The target is an ASCH domain-containing protein from Bacteroidota.

Target sequence: MNILKIVIKGEYFDQIAAKTKKFEYRETSPFWQSRLYDNLGKKRSYDKIEFINGYNKNARRMEVKYEGFNKKGELYHIFLGEILSVTK

Starting minibinder: QSFLDFSFDFLPKKERKAAQAVLRKLARLDKSKLKPKKRIRLFDRYQKRIMRIVKKIDKKLTDPFLKFKLNETGGDIVVHTNDAIEFLESQ

The two are predicted to dock like this:
């Protein structure tokens, strides 16, 4: 089970939970490049994304199906699939 | 991947200093030869400190763009720190 973990602030977390936000955006960076591509330059596979609502240890969490990504200019566009669970 | 790949340079100079100092501590800890249990404990401590600093800066900022970048950067550092902890726990 490969899980892509992303911390997001509550406003955006709520938009994903309400299904009004279908994509997550991140600036291209060495950190995100290493998370989205392997050492051979191939796209990594993930079974799901785990969104964490803020910085607190007991923050609300939500799992969505990972649908891949596209690089568009200076942004990675991470595609969000079906909501699999929402805790707390 | 290095903790020094993260940057707070987008923040006002006064606000970025404290966050940058903790980030440097995280970077040094990541490359240290301390025993895994001690490294995990220190990673947890520094993570909590950076989270407190980010929250304080967020309350002071009025520009929504700066707030957005601050919280994305903070979140990514938290994820990276948790990855380091999980790696150490697997050894």
């Amino acid at each position: 089970m490969n899980i892509l973990k992303i911390v997001i602030k509550g406003e955006y977390f709520d938009q994903i939970a309400a299904k009004t936000k279908k994509f997550e955006y991140r600036e291209t960076s060495p950190f995100w490049q290493s998370r989205l591509y392997d050492n051979l330059g191939k796209k990594r596979s993930y079974d799901k994304i785990e969104f964490i609502n803020g910085y607190n240890k007991n923050a609300r969490r939500m799992e969505v199906k990972y649908e891949g990504f596209n690089k568009k200019g200076e942004l990675y566009h991470i595609f969000l699939g079906e909501i699999l669970s929402v805790t707390k | 991947q290095s903790f020094l790949d993260f940057s707070f340079d987008f923040l006002p100079k006064k606000e970025r200093k404290a966050a940058q100092a903790v980030l440097r501590k995280l970077a040094r800890l990541d490359k240290s030869k301390l025993k895994p249990k001690k490294r995990i404990r220190l990673f947890d401590r520094y993570q909590k400190r950076i989270m407190r600093i980010v929250k304080k800066i967020d309350k002071k900022l009025t520009d929504p763009f700066l707030k957005f970048k601050l919280n994305e950067t903070g979140g990514d550092i938290v994820v990276h720190t948790n990855d380091a902890i999980e790696f150490l726990e697997s050894q």

Every structure and binding effect here comes from computational prediction, not measurement.

The first step is M51K, in helix 2 of the binder, where methionine rests against target Y55. Computed against the starting design, the outcome is strongly negative for binding. The variant cannot be placed reliably on the target; probably a charged tip is a poor substitute for nonpolar contact with the ring.

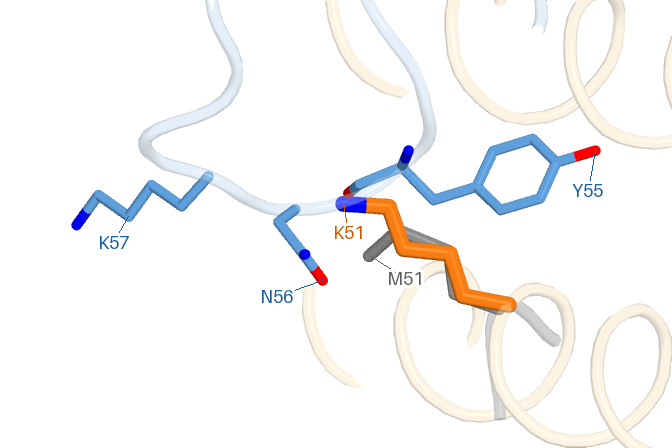
M51K, overlaid on the earlier pose near target Y55, N56 and K57, with the old side chain gray, the new one orange and target residues blue. These views use one predicted model apiece and draw its polar contacts as dashes; some don't hold up in repeat predictions, and the text doesn't count them.

K69N replaces a helix 3 lysine that only grazes target E27. Introduced into the binder, it lowers predicted affinity. The new contacts are uncertain, but losing a positive charge near a glutamate may explain the cost.

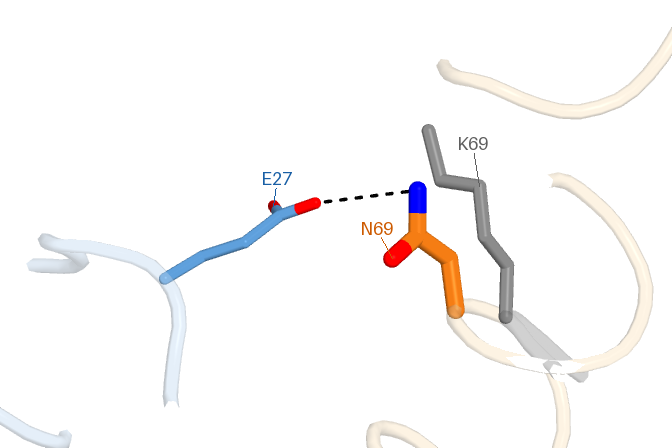
K69N beside target E27.

L70Y changes the next residue, a leucine at the edge of target Y55. The predicted verdict on binding: much worse. No dependable pose emerges, and so faint an original contact does not explain the loss.

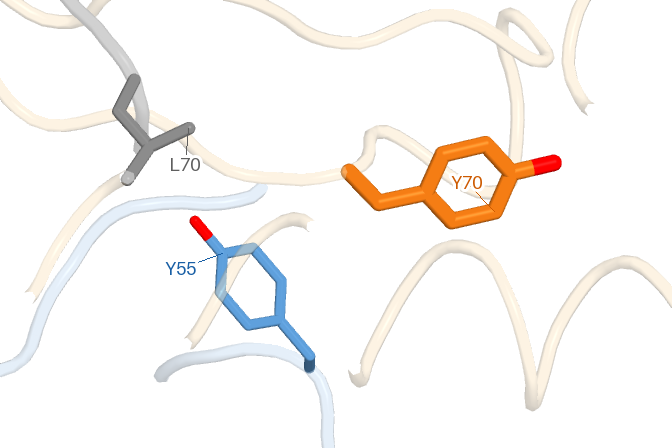
L70Y, overlaid on the earlier pose beside target Y55.

V54L/V78P alters two valines: V54 in helix 2 lies against target Y55, and V78 in helix 3 brushes it. I'd expect this pair to bind far more weakly. The binding geometry is unresolved. Proline may disrupt the helix and leucine may crowd the tyrosine, but their effects cannot be separated.

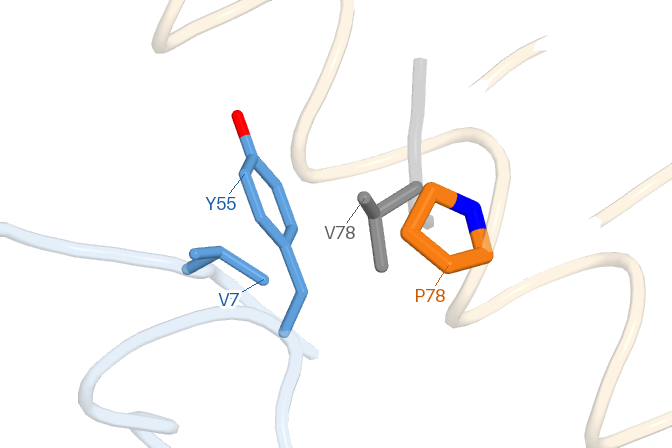
V78P near target V7 and Y55.

D5F replaces a loop aspartate that touches target P30. Against the working design, still the starting sequence, computed binding is about flat. The phenylalanine reaches target P30 and F31, while binder N71 loses a backbone hydrogen bond to target Y55. Gains and losses may cancel, and D5 stays.

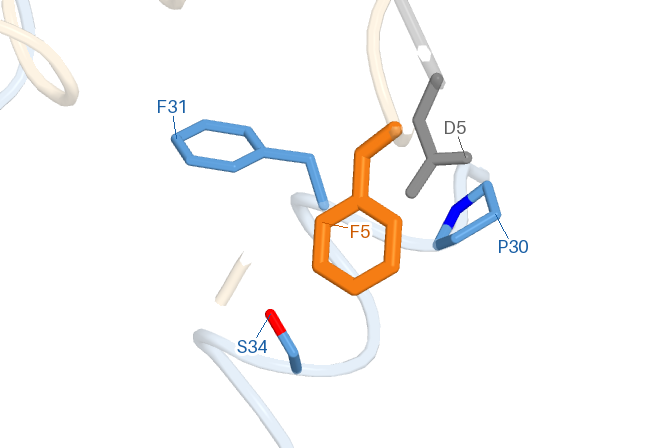
D5F with target P30, F31 and S34.

N71F lies in helix 3, where asparagine touches target K9 and hydrogen-bonds to target Y55. This replacement greatly improves predicted affinity and enters the working design. The ring contacts target V7, I8, K9, G54 and Y55, and the backbone hydrogen bond to Y55 survives. It probably fills a largely nonpolar site that asparagine leaves partly empty. Elsewhere, binder D83 gains a salt bridge to target K5, although binder D76 loses one to target R26.

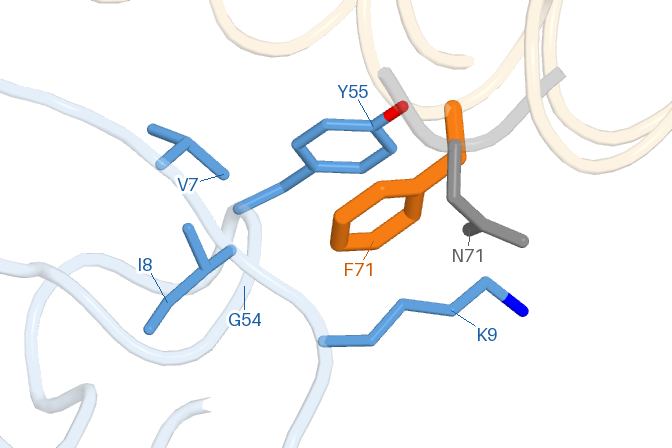
N71F among target V7, I8, K9, G54 and Y55.

M51I returns to the methionine on target Y55. The modelled verdict is improved binding, and the replacement is kept. Isoleucine holds the same contact, and binder V54 regains a contact with that tyrosine lost in the previous step. A less flexible nonpolar side chain may seat helix 2 better against the ring.

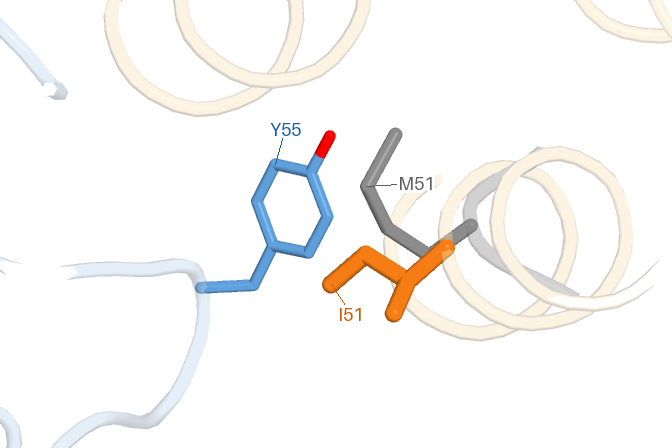
M51I beside target Y55.

F71D puts aspartate in place of the ring lying between target V7, I8, K9, G54 and Y55. I'd call it a heavy loss for predicted binding. Aspartate makes only a salt bridge with target K9, apparently too little to pay for the lost packing.

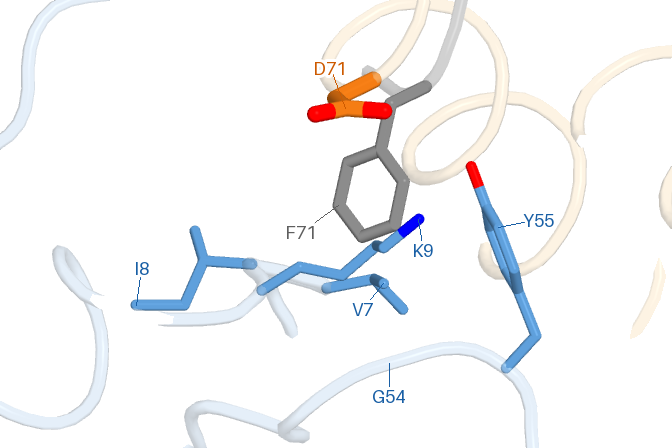
F71D among target V7, I8, K9, G54 and Y55.

K69R replaces a lysine that, in the working design, now forms a salt bridge with target E27. The computed outcome is essentially unchanged binding, so lysine stays. Arginine keeps the bridge and also lies against the glutamate. Read alongside K69N, this suggests that the charge matters more than which side chain supplies it.

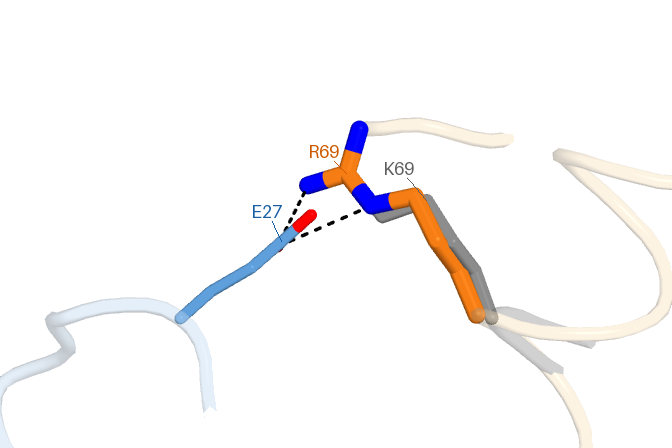
K69R beside target E27.

F71Q exchanges the phenylalanine spanning the site from target V7 to Y55 for a neutral amide. Predicted affinity falls sharply. Glutamine packs against target K9 alone. Since asparagine, aspartate and glutamine all fare far worse than phenylalanine, the likely requirement is a broad hydrophobic surface.

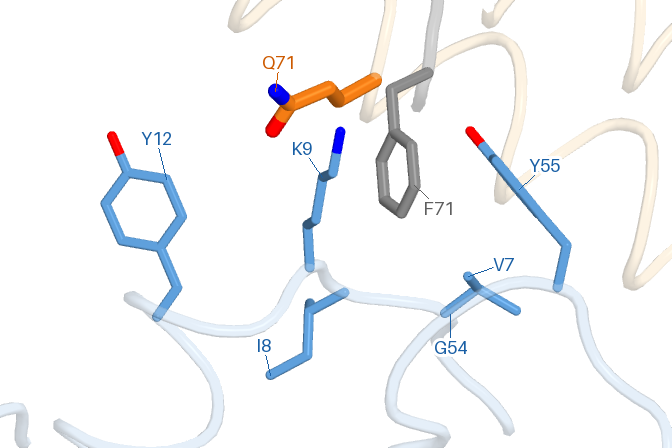
F71Q with target V7, I8, K9, Y12, G54 and Y55.

D76P replaces a helix 3 aspartate that sits against target F31 and W32 and hydrogen-bonds to the latter. The verdict on predicted binding: greatly worsened. There is no trustworthy pose to inspect, but proline cannot reproduce the carboxylate's hydrogen bonding and probably distorts the helix.

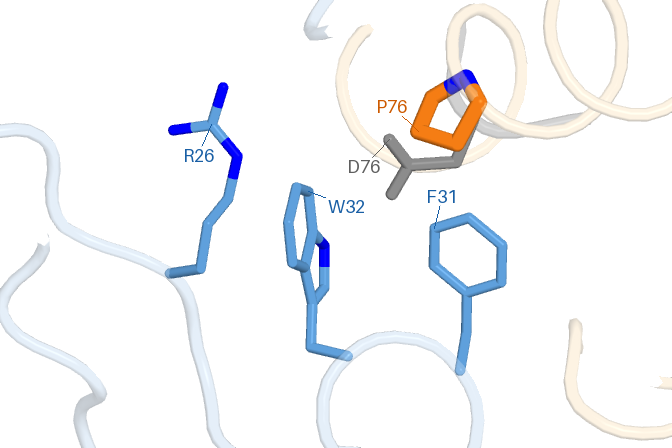
D76P near target R26, F31 and W32.

V79F/H80Y enlarges two helix 3 residues, which touch target K5 and F31 respectively. I'd expect much weaker binding from this pair. The variant's placement is uncertain. Crowding is plausible, though either replacement could be responsible.

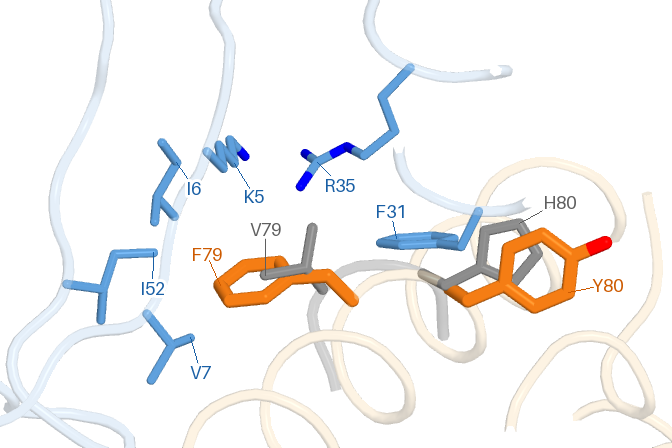
V79F/H80Y with target K5, I6, V7, F31, R35 and I52.

E72N removes a helix 3 glutamate that forms a salt bridge with target R26 and also lies close to target E24. Computed against the working design, the outcome is positive for binding, and N72 is carried forward. Asparagine only skims target V7 and R26. Relief of repulsion from E24 may outweigh the lost bridge, a reminder to judge a charge by all its neighbors.

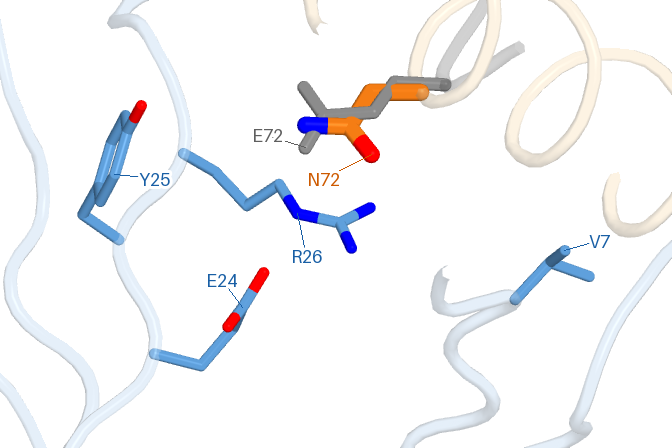
E72N near target V7, E24, Y25 and R26.

F6I/I51L changes a loop phenylalanine on target F31 and the helix 2 isoleucine on target Y55. Together they raise predicted affinity, and both are retained. Each new side chain keeps its predecessor's partner. Binder Q1, D5 and V78 gain contacts with target R35, F31 and Y55 respectively, while Q1 gives up its contact with target F31 and its hydrogen bond to target S34. The fit around the two aromatic rings may be better, but neither replacement can be credited alone.

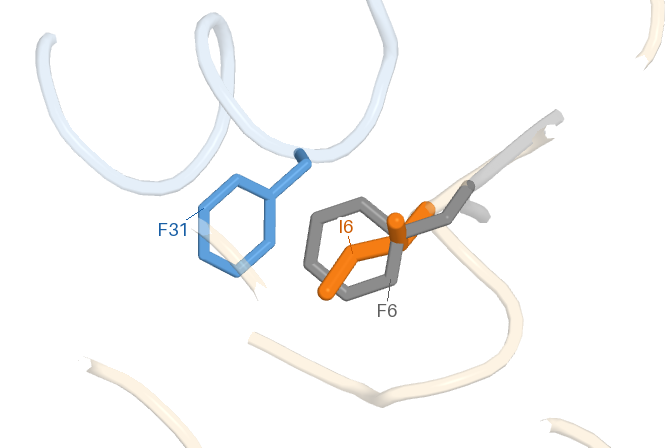
F6I beside target F31.

Q1E changes the binder's first residue, which now rests on target S34 and R35. The predicted verdict is steady binding, and glutamine stays. Glutamate touches target F31 and forms a salt bridge with R35; at a presumably exposed, mobile chain end, such a pair may be worth little.

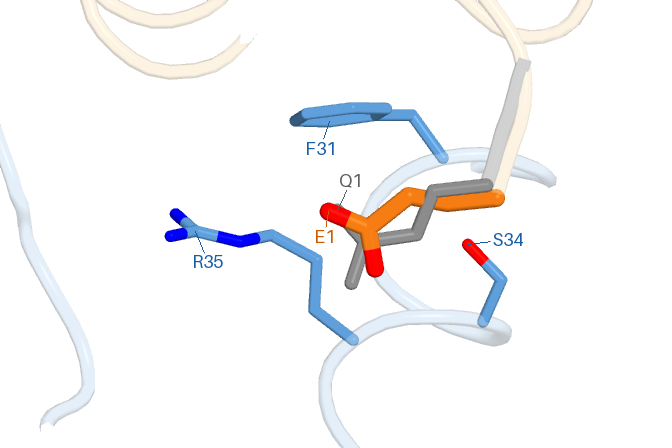
Q1E with target F31, S34 and R35.

S2W replaces a loop serine in marginal contact with target F31. I'd call it a loss for modelled binding. Tryptophan does settle on F31, but binder H80 loses its contact there, and binder Q1 leaves target S34 and R35. The large ring seems to displace more useful packing than it adds.

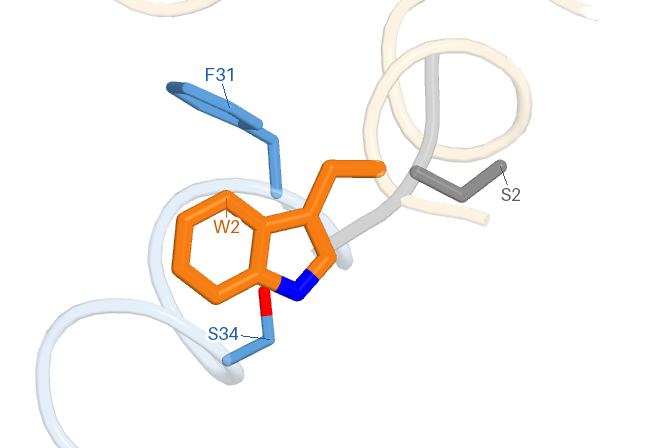
S2W near target F31 and S34.

The best design of the series carries F6I/M51L/N71F/E72N. Its interface is modelled with confidence, and it is predicted to bind far better than the starting minibinder.

Final sequence: QSFLDISFDFLPKKERKAAQAVLRKLARLDKSKLKPKKRIRLFDRYQKRILRIVKKIDKKLTDPFLKFKLFNTGGDIVVHTNDAIEFLESQ

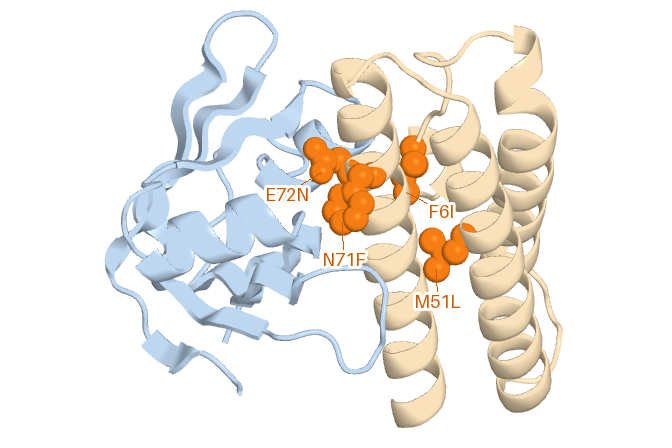
The final complex, with the target pale blue, the binder pale orange and the side chains that differ from the start as orange spheres.

The predictions favor, above all, a large hydrophobic residue at binder position 71, with phenylalanine covering target V7, I8, K9 and Y55. Target Y55 also prefers aliphatic company: leucine or isoleucine at binder position 51, supported by valines at 54 and 78. A second patch, around target F31 and W32, is served by binder D5, I6, D76 and H80, with D76 accepting a hydrogen bond from the tryptophan.

Among the polar positions, the predictions favor lysine or arginine at 69, facing target E27, and neutral asparagine over glutamate at 72, near target E24. The final model also pairs binder D83 and E86 with target K5, and binder D44 with target K57, although no step tests these bridges. The changes to avoid, by the same predictions, are polar residues at 71, lysine at 51, asparagine at 69, tyrosine at 70 and tryptophan at 2, along with proline in helix 3 and the combination of larger aromatics at 79 and 80.